# Shaping a nanobody against a Candida glabrata protein

The target, a protein encoded on chromosome K of Candida glabrata strain CBS138: MGLFSKEPKIENNRANRKKCWESRDKFFSCLDKNDILKPSDGVSKCKAENQQYETDCVSSWVKYFNEKRIVDFKREQMLKQVEEQNAKLSK

The starting binder, a nanobody of 113 residues: DVQLVESGGGLVQPGGSLRLSCAASESIVAFSGMAWYRQGPGEQRELVAVIRYRGSINYADSVKGRFTISRDNAKNMVYLLMSNLRPEDTAVYYCNRRGRDPWGQGTQVTVSS

Modelled complex:
Amino acid sequence: MGLFSKEPKIENNRANRKKCWESRDKFFSCLDKNDILKPSDGVSKCKAENQQYETDCVSSWVKYFNEKRIVDFKREQMLKQVEEQNAKLSK
Amino acid sequence: DVQLVESGGGLVQPGGSLRLSCAASESIVAFSGMAWYRQGPGEQRELVAVIRYRGSINYADSVKGRFTISRDNAKNMVYLLMSNLRPEDTAVYYCNRRGRDPWGQGTQVTVSS
């Protein structure tokens, strides 16, 4: 049992998901504008957006979305390399 | 903590060339926008060149056509190739994550005949 016997329960429903997603998108947009990939690197520059995001989304979804942002970028870079190699082989 | 170590500065004659290097202590170059700044005697630090994490590049007008920023993501290195150097390029040069703390010690470039 934790120090606070329970955190406030946030029910998983459509309205709560929409609020979470909107706050995520605002924070990630701030990261993009500031040339920051990793969300942990943007907590200072995008402080208000990050605080709202972490308020509106449960912590497991914050972790998931932050990791997905990085994984998606790495996948995008990998696909670019494959496309470049295929173009060289096809020429 | 991220550490940034600049090197490659020195004394060079006008018209000469130098290549500056920046070593990062962590795998950040591929995932962070990186930039070179310089600070001349009695001057404020100014932006010289930027390479964004997706790869796009911009230069200050004063160095465009003479300086080339590049990076090696695998080695965690950023470079600044400086050509056709002028006395006004004399400064301490810093590599940085687009103005974020921390800063390195910089590397001195002196252009003098």
């Amino acid at each position: 049992m934790g120090l606070f016997s329970k955190e406030p329960k946030i029910e998983n429903n459509r309205a709560n998901r929409k609020k979470c997603w909107e706050s995520r998108d605002k924070f990630f947009s701030c990261l993009d504008k500031n040339d920051i990939l990793k969300p942990s690197d943007g907590v200072s520059k995008c402080k208000a957006e990050n605080q709202q995001y972490e308020t509106d989304c449960v912590s497991s979804w914050v972790k998931y979305f932050n990791e997905k942002r990085i994984v998606d970028f790495k996948r995008e870079q990998m696909l670019k390399q494959v496309e470049e190699q295929n173009a060289k082989l096809s020429k | 903590d991220v550490q940034l170590v600049e090197s490659g500065g020195g004394l060079v004659q006008p018209g000469g060339s130098l290549r500056l290097s920046c070593a990062a202590s962590e795998s950040i170059v591929a995932f962070s926008g990186m930039a070179w700044y310089r600070q001349g005697p009695g001057e404020q630090r100014e932006l010289v060149a930027v390479i964004r994490y997706r790869g796009s590049i911009n230069y200050a007008d004063s160095v465009k056509g003479r300086f080339t920023i590049s990076r090696d993501n695998a080695k965690n290195m950023v470079y600044l190739l400086m050509s056709n150097l002028r006395p006004e390029d004399t400064a301490v040069y810093y590599c940085n994550r687009r103005g974020r703390d921390p800063w390195g010690q910089g590397t001195q470039v002196t252009v003098s005949s």

The site combines target loop residues Asp35, Ile36, Leu37, Lys38 and Lys45 with helical residues Lys33, Asn34, Asp41, Arg69, Phe73 and Glu76. It offers hydrophobic side chains among charges of both signs. Numbering runs sequentially along each chain and follows no antibody scheme. All structures and outcomes here are computed predictions, and real binding may differ.

At the start, all of the binder's recognition loops take part. In CDR1, Phe31 lies against target Leu37, Phe73 and Lys74. In CDR2, Arg52 and Tyr53 meet target Asp35, while Arg54 reaches target Phe73 and Glu76. In CDR3, Arg98 and Arg100 form salt bridges with target Asp35 and Asp41, respectively.

Each round makes replacements in the working design, the best binder so far, and is judged against it.

## Round 1

What does G33M/Y53I/R54Y do to the starting design?

Result: It ranks far worse, and no reliable pose emerges. Binder Tyr53 normally covers target Asp35, Ile36, Leu37 and Phe73, and binder Arg54 pairs with target Glu76. Losing that ring and that charge may both hurt, as may adding bulk at binder Gly33, beside target Asp35.

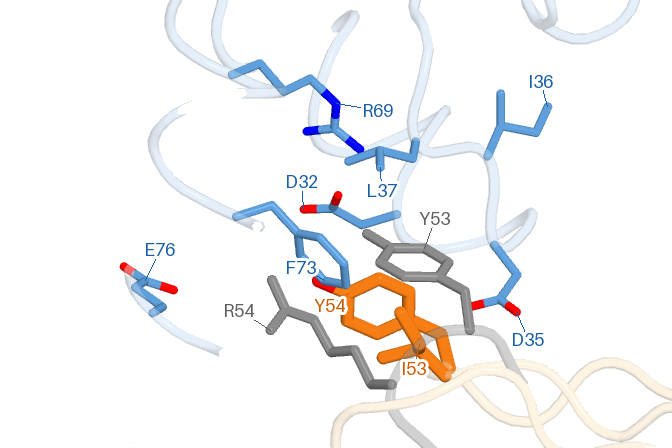
Y53I/R54Y near target Asp35, Leu37, Phe73 and Glu76, with old side chains gray, new ones orange and target residues blue. These views use one predicted model apiece and draw its polar contacts as dashes; only those that persist from model to model count as bonds in the text.

## Round 2

How does A30L/Y53F/R100Y fare?

Result: The calculation disfavors it and cannot place it with confidence. Phenylalanine keeps the ring at binder position 53, but tyrosine cannot reproduce the salt bridge from binder Arg100 to target Asp41. That loss, the missing hydroxyl at 53 or the larger side chain at 30 could be responsible.

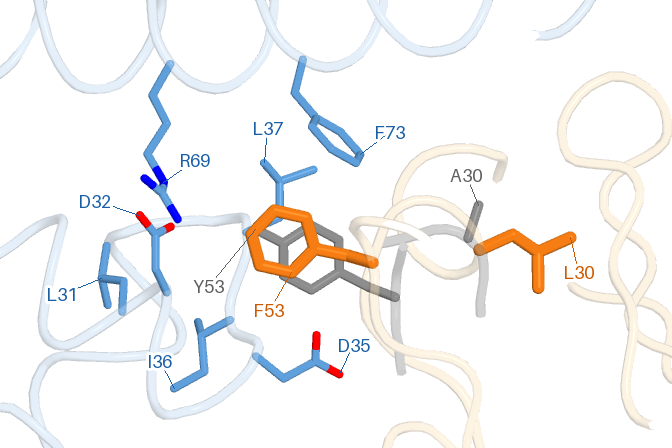
Y53F/A30L with target Asp35, Ile36, Leu37 and Phe73.

## Round 3

What follows from A30P/F31G/R52I?

Result: This is expected to be a much weaker binder, with no dependable pose. Glycine removes the binder ring that rests on target Leu37, Phe73 and Lys74, and isoleucine takes away a positive charge beside target Asp35. Proline next to glycine may also reshape CDR1.

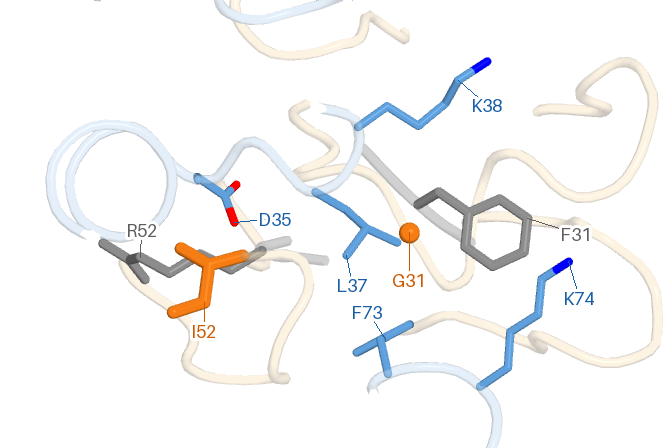
F31G/R52I with target Asp35, Leu37, Phe73 and Lys74.

## Round 4

How does F31M/R98Y compare with the working design?

Result: It ranks better and becomes the working design. Binder Met31 keeps contact with target Leu37 and Lys74, exchanging Phe73 for Lys38. Binder Tyr98 rests against target Asp35 and hydrogen-bonds to it, in place of the salt bridge. That charge pair therefore seems dispensable, though either replacement could account for the gain.

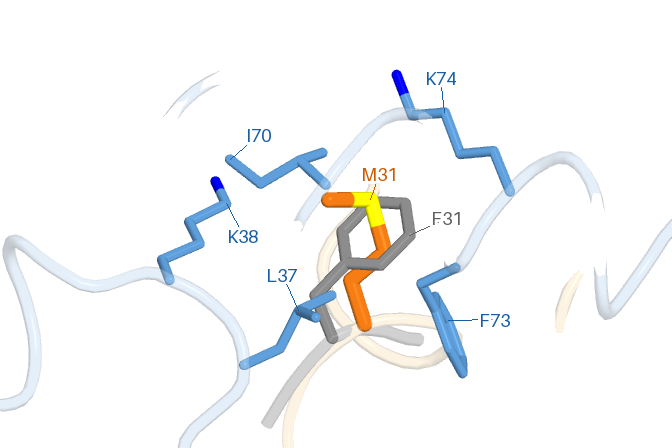
F31M among target Leu37, Lys38, Phe73 and Lys74.

## Round 5

What happens with R52K/Y53H?

Result: The pair is strongly disfavored, and its placement is uncertain. Binder Arg52 and Tyr53 both lie against target Asp35 beforehand. Lysine keeps the charge but lacks arginine's flat tip, while histidine is smaller and more polar than tyrosine, perhaps a poor match for target Ile36, Leu37 and Phe73.

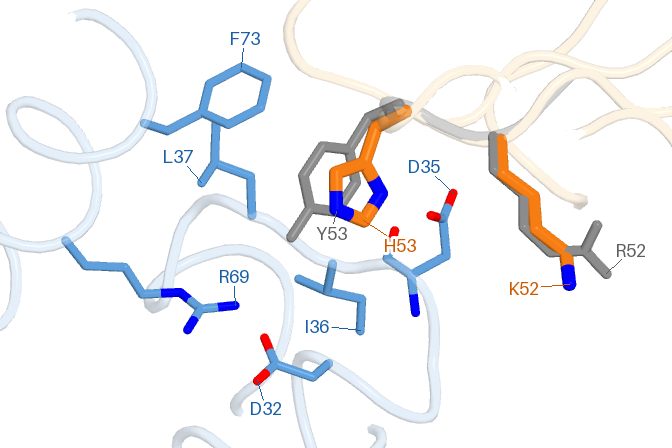
R52K/Y53H laid onto the earlier pose, near target Asp35, Ile36, Leu37 and Phe73.

## Round 6

Where does G33H/R100L rank?

Result: It ranks far worse, without a trustworthy pose. Leucine gives up the salt bridge from binder Arg100 to target Asp41. Histidine adds a ring where binder Gly33 just brushes target Asp35, so crowding is another possible cause.

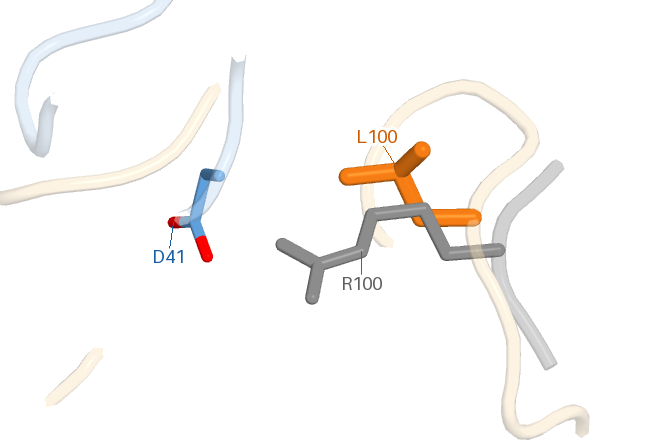
R100L laid onto the earlier pose, beside target Asp41.

## Round 7

What is the effect of A30F/R54K?

Result: Much weaker binding is predicted, and no clear pose is found. Binder Arg54 lies on target Phe73 while pairing with Glu76, a double role that lysine may fill poorly despite its charge. Phenylalanine also adds bulk where binder Ala30 only grazes target Phe73.

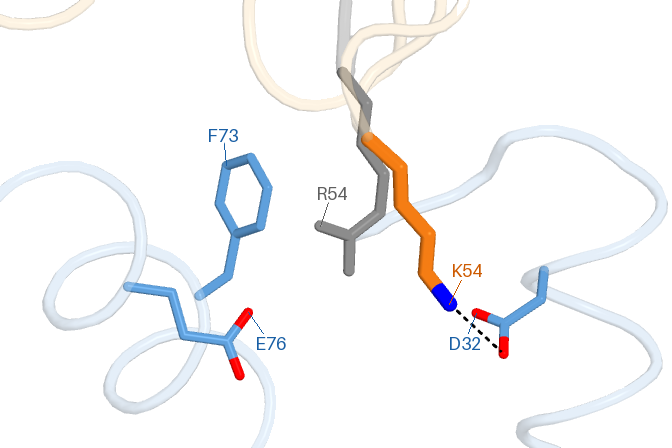
R54K with target Asp32, Phe73 and Glu76.

## Round 8

How does the calculation treat M31Y/S56D/R100M?

Result: It is favored, and all three replacements carry forward. Binder Tyr31 contacts target Leu37, Lys38 and Phe73, and its backbone hydrogen-bonds to that of Leu37. The backbone of binder Gly33 gains hydrogen bonds to target Asp35. Binder Met100 meets target Ile36 in place of the Asp41 salt bridge, binder Tyr98 leaves target Asp35, and binder Asp56 makes no lasting contact. The new backbone pairing plausibly outweighs the losses, but no single replacement can be credited.

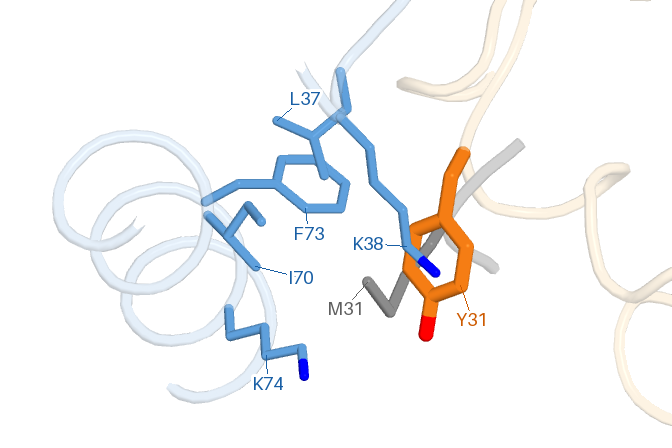
M31Y among target Leu37, Lys38, Phe73 and Lys74.

## Round 9

What comes of A30S/N58T?

Result: The variant ranks worse. Binder Ser30 skims target Phe73, where alanine has no steady contact, and binder position 58 stays out of the interface with either side chain. The contacts do not explain the decline.

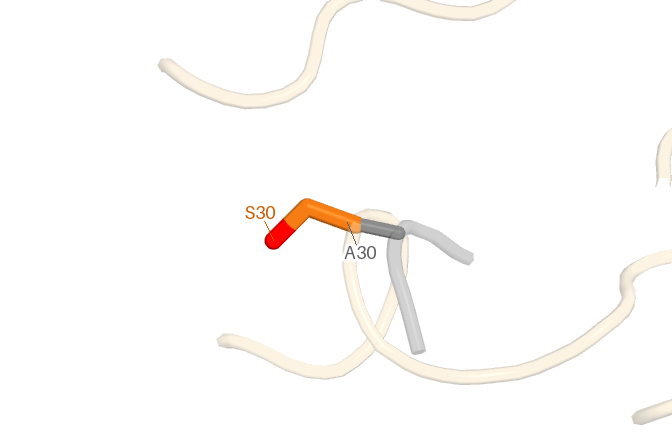
A30S, with no target residue near enough to draw.

## Round 10

How does R54T/M100R perform?

Result: It is heavily disfavored. Binder Thr54 loses the salt bridge to target Glu76 and only brushes Phe73 and Lys80, while binder Tyr31 also leaves target Phe73. Binder Arg100 contacts target Ile36 and Lys45 and hydrogen-bonds to the Asp41 backbone, and binder Tyr98 returns to target Asp35. These gains apparently cannot offset the losses around target Phe73 and Glu76.

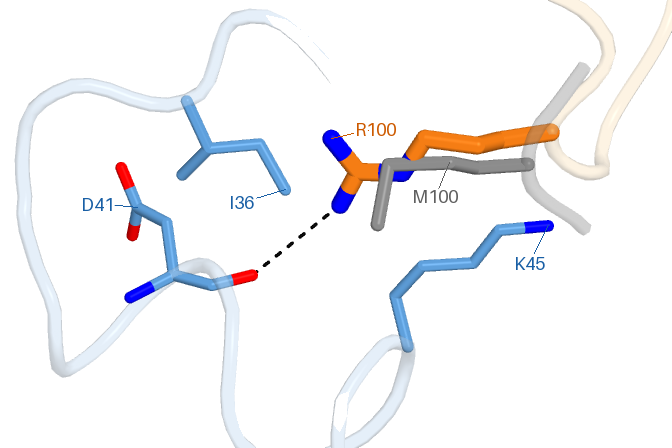
M100R with target Ile36, Asp41 and Lys45.

## Round 11

What does S27T/R97S change?

Result: The design is expected to be a weaker binder. Binder position 27 grazes target Lys38 either way, and position 97 shifts its faint contact from target Asp41 to Lys45. Binder Tyr98 gains hydrogen bonds with target Asp35 and Lys45, but binder Met100 loses target Ile36. CDR3 seems to settle differently, and its added hydrogen bonds bring no net benefit.

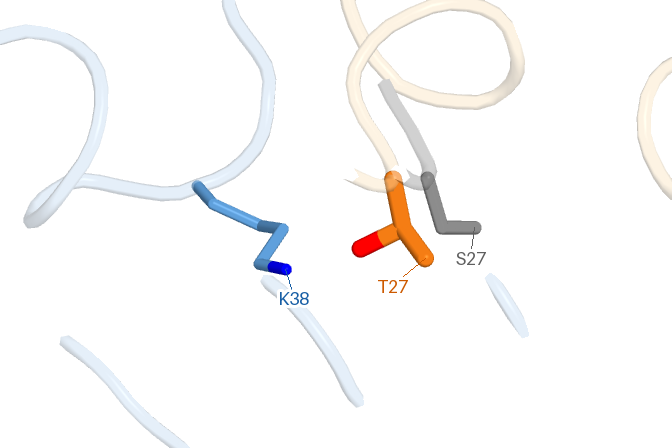
S27T beside target Lys38.

## Round 12

Where does Y31L/S32M/R97D stand?

Result: It ranks far worse and has no convincing pose. Leucine removes the binder ring lying on target Leu37, Lys38 and Phe73, and methionine adds bulk within the stretch of CDR1 that pairs with the target backbone. Binder Asp97 might also be repelled by target Asp41.

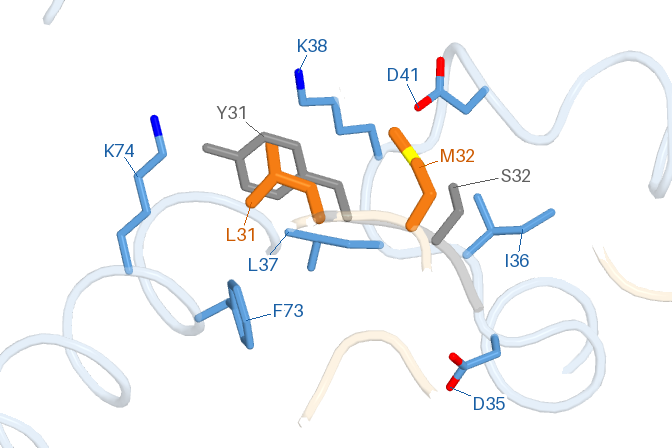
Y31L/S32M laid onto the earlier pose, near target Asp35, Leu37, Lys38, Asp41 and Phe73.

## Round 13

What is predicted for A30L/Y31F/M100F?

Result: The calculation strongly disfavors it. Binder Leu30 gains contact with target Phe73, while binder Phe31 trades target Phe73 for Lys74 and keeps its backbone bond to Leu37. Binder Phe100 lies on target Lys45 instead of Ile36, and the backbone of binder Gly99 bonds to that lysine. These modest exchanges do not readily explain so large a drop.

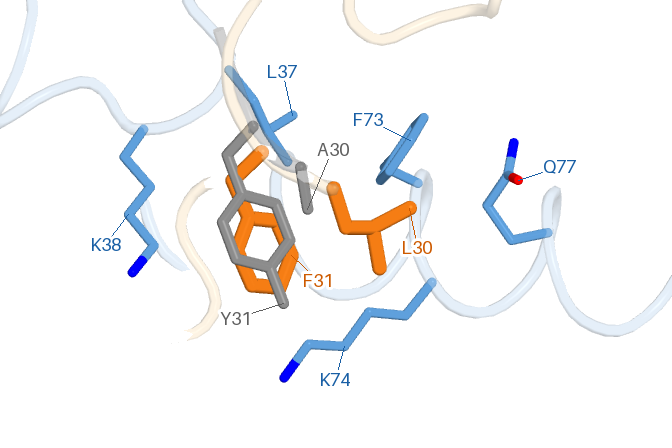
Y31F/A30L with target Leu37, Lys38, Phe73 and Lys74.

## Round 14

How does R52N/R54Y/M100Y turn out?

Result: Binding is expected to be far weaker, and the pose is unresolved. The binder loses its positive charges beside target Asp35 and Glu76, which probably suits those acids poorly. A rigid ring also replaces the flexible binder Met100 at target Ile36.

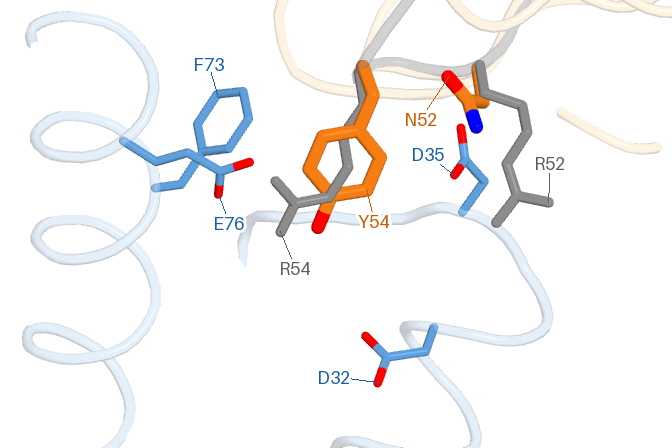
R54Y/R52N laid onto the earlier pose, near target Asp35, Phe73 and Glu76.

## Round 15

What happens with N58T/G99N?

Result: It ranks better and becomes the working design. Binder Asn99 forms a backbone hydrogen bond to target Lys45, which glycine only brushes. Binder Thr58 makes no steady contact and also appears in the disfavored variant of round 9. Asn99 is thus the likelier contributor, perhaps by restraining CDR3, although it is not tested alone.

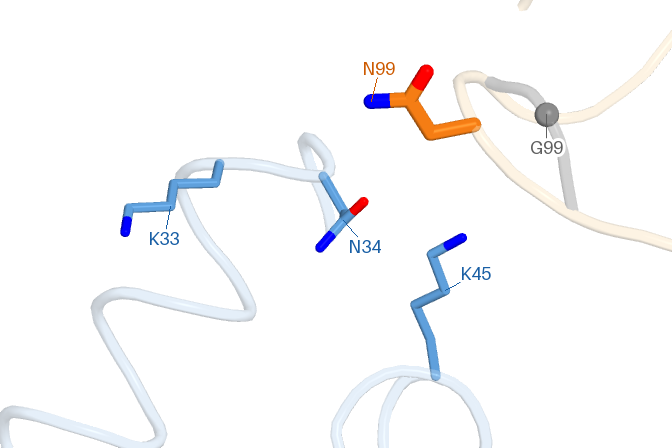
G99N with target Lys33, Asn34 and Lys45.

## Round 16

How does Y31F/N99G compare?

Result: It ranks far worse. Binder Phe31 stays on target Leu37 and Lys38 and adds Lys74, but loses the backbone bond to Leu37. Binder Gly99 loses the bond to target Lys45. A new salt bridge from binder Arg97 to target Asp41 apparently fails to compensate. Since Phe31 keeps its backbone bond in round 13, that bond does not strictly require tyrosine.

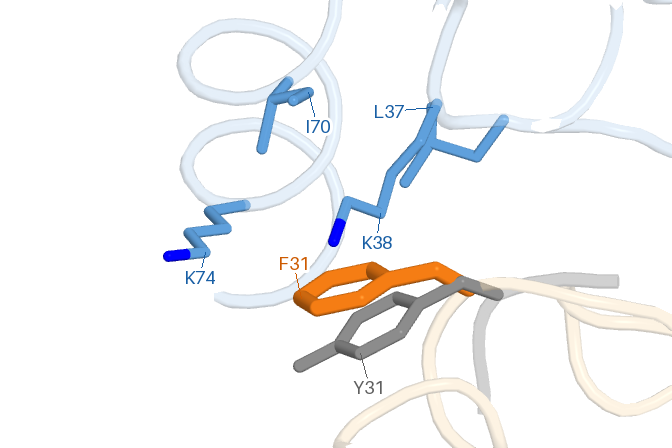
Y31F with target Leu37, Lys38, Ile70 and Lys74.

## The final design

The best design overall comes from round 15: DVQLVESGGGLVQPGGSLRLSCAASESIVAYSGMAWYRQGPGEQRELVAVIRYRGDITYADSVKGRFTISRDNAKNMVYLLMSNLRPEDTAVYYCNRYNMDPWGQGTQVTVSS

It carries F31Y/S56D/N58T/R98Y/G99N/R100M, ranks far better than the start and has a confidently predicted interface.

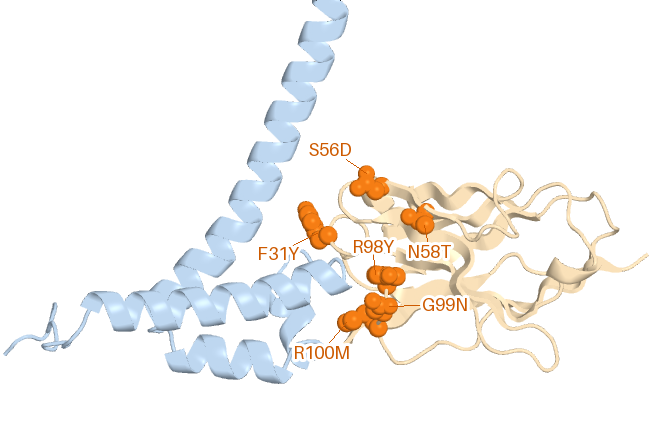
The whole final complex, with the target pale blue, the binder pale orange and side chains that differ from the start as orange spheres.

## What this target wants from a binder

The predictions favor backbone pairing with the target loop from Asp35 to Leu37, supplied by binder Tyr31 and Gly33. Tyrosine also lays a ring against target Leu37 and Lys38, while glycine probably allows a close approach.

In CDR2, they favor the original side chains: Arg52 against target Asp35, aromatic Tyr53 across target Asp35, Ile36, Leu37 and Phe73, and the long, positive Arg54 spanning target Phe73 and Glu76.

CDR3 appears more adaptable and can do without its starting salt bridges. The favored combination puts aromatic Tyr98 on target Asn34, with the Asn99 backbone and flexible, hydrophobic Met100 at target Lys45. Binder Asp56 and Thr58 have no evident interface role.

The predictions disfavor variants that put bulk at binder position 33, replace Ala30 or Arg97, disturb positions 52 to 54, or exchange Tyr31 for phenylalanine or leucine. Every round combines replacements, so these preferences are inferred from the pattern across variants.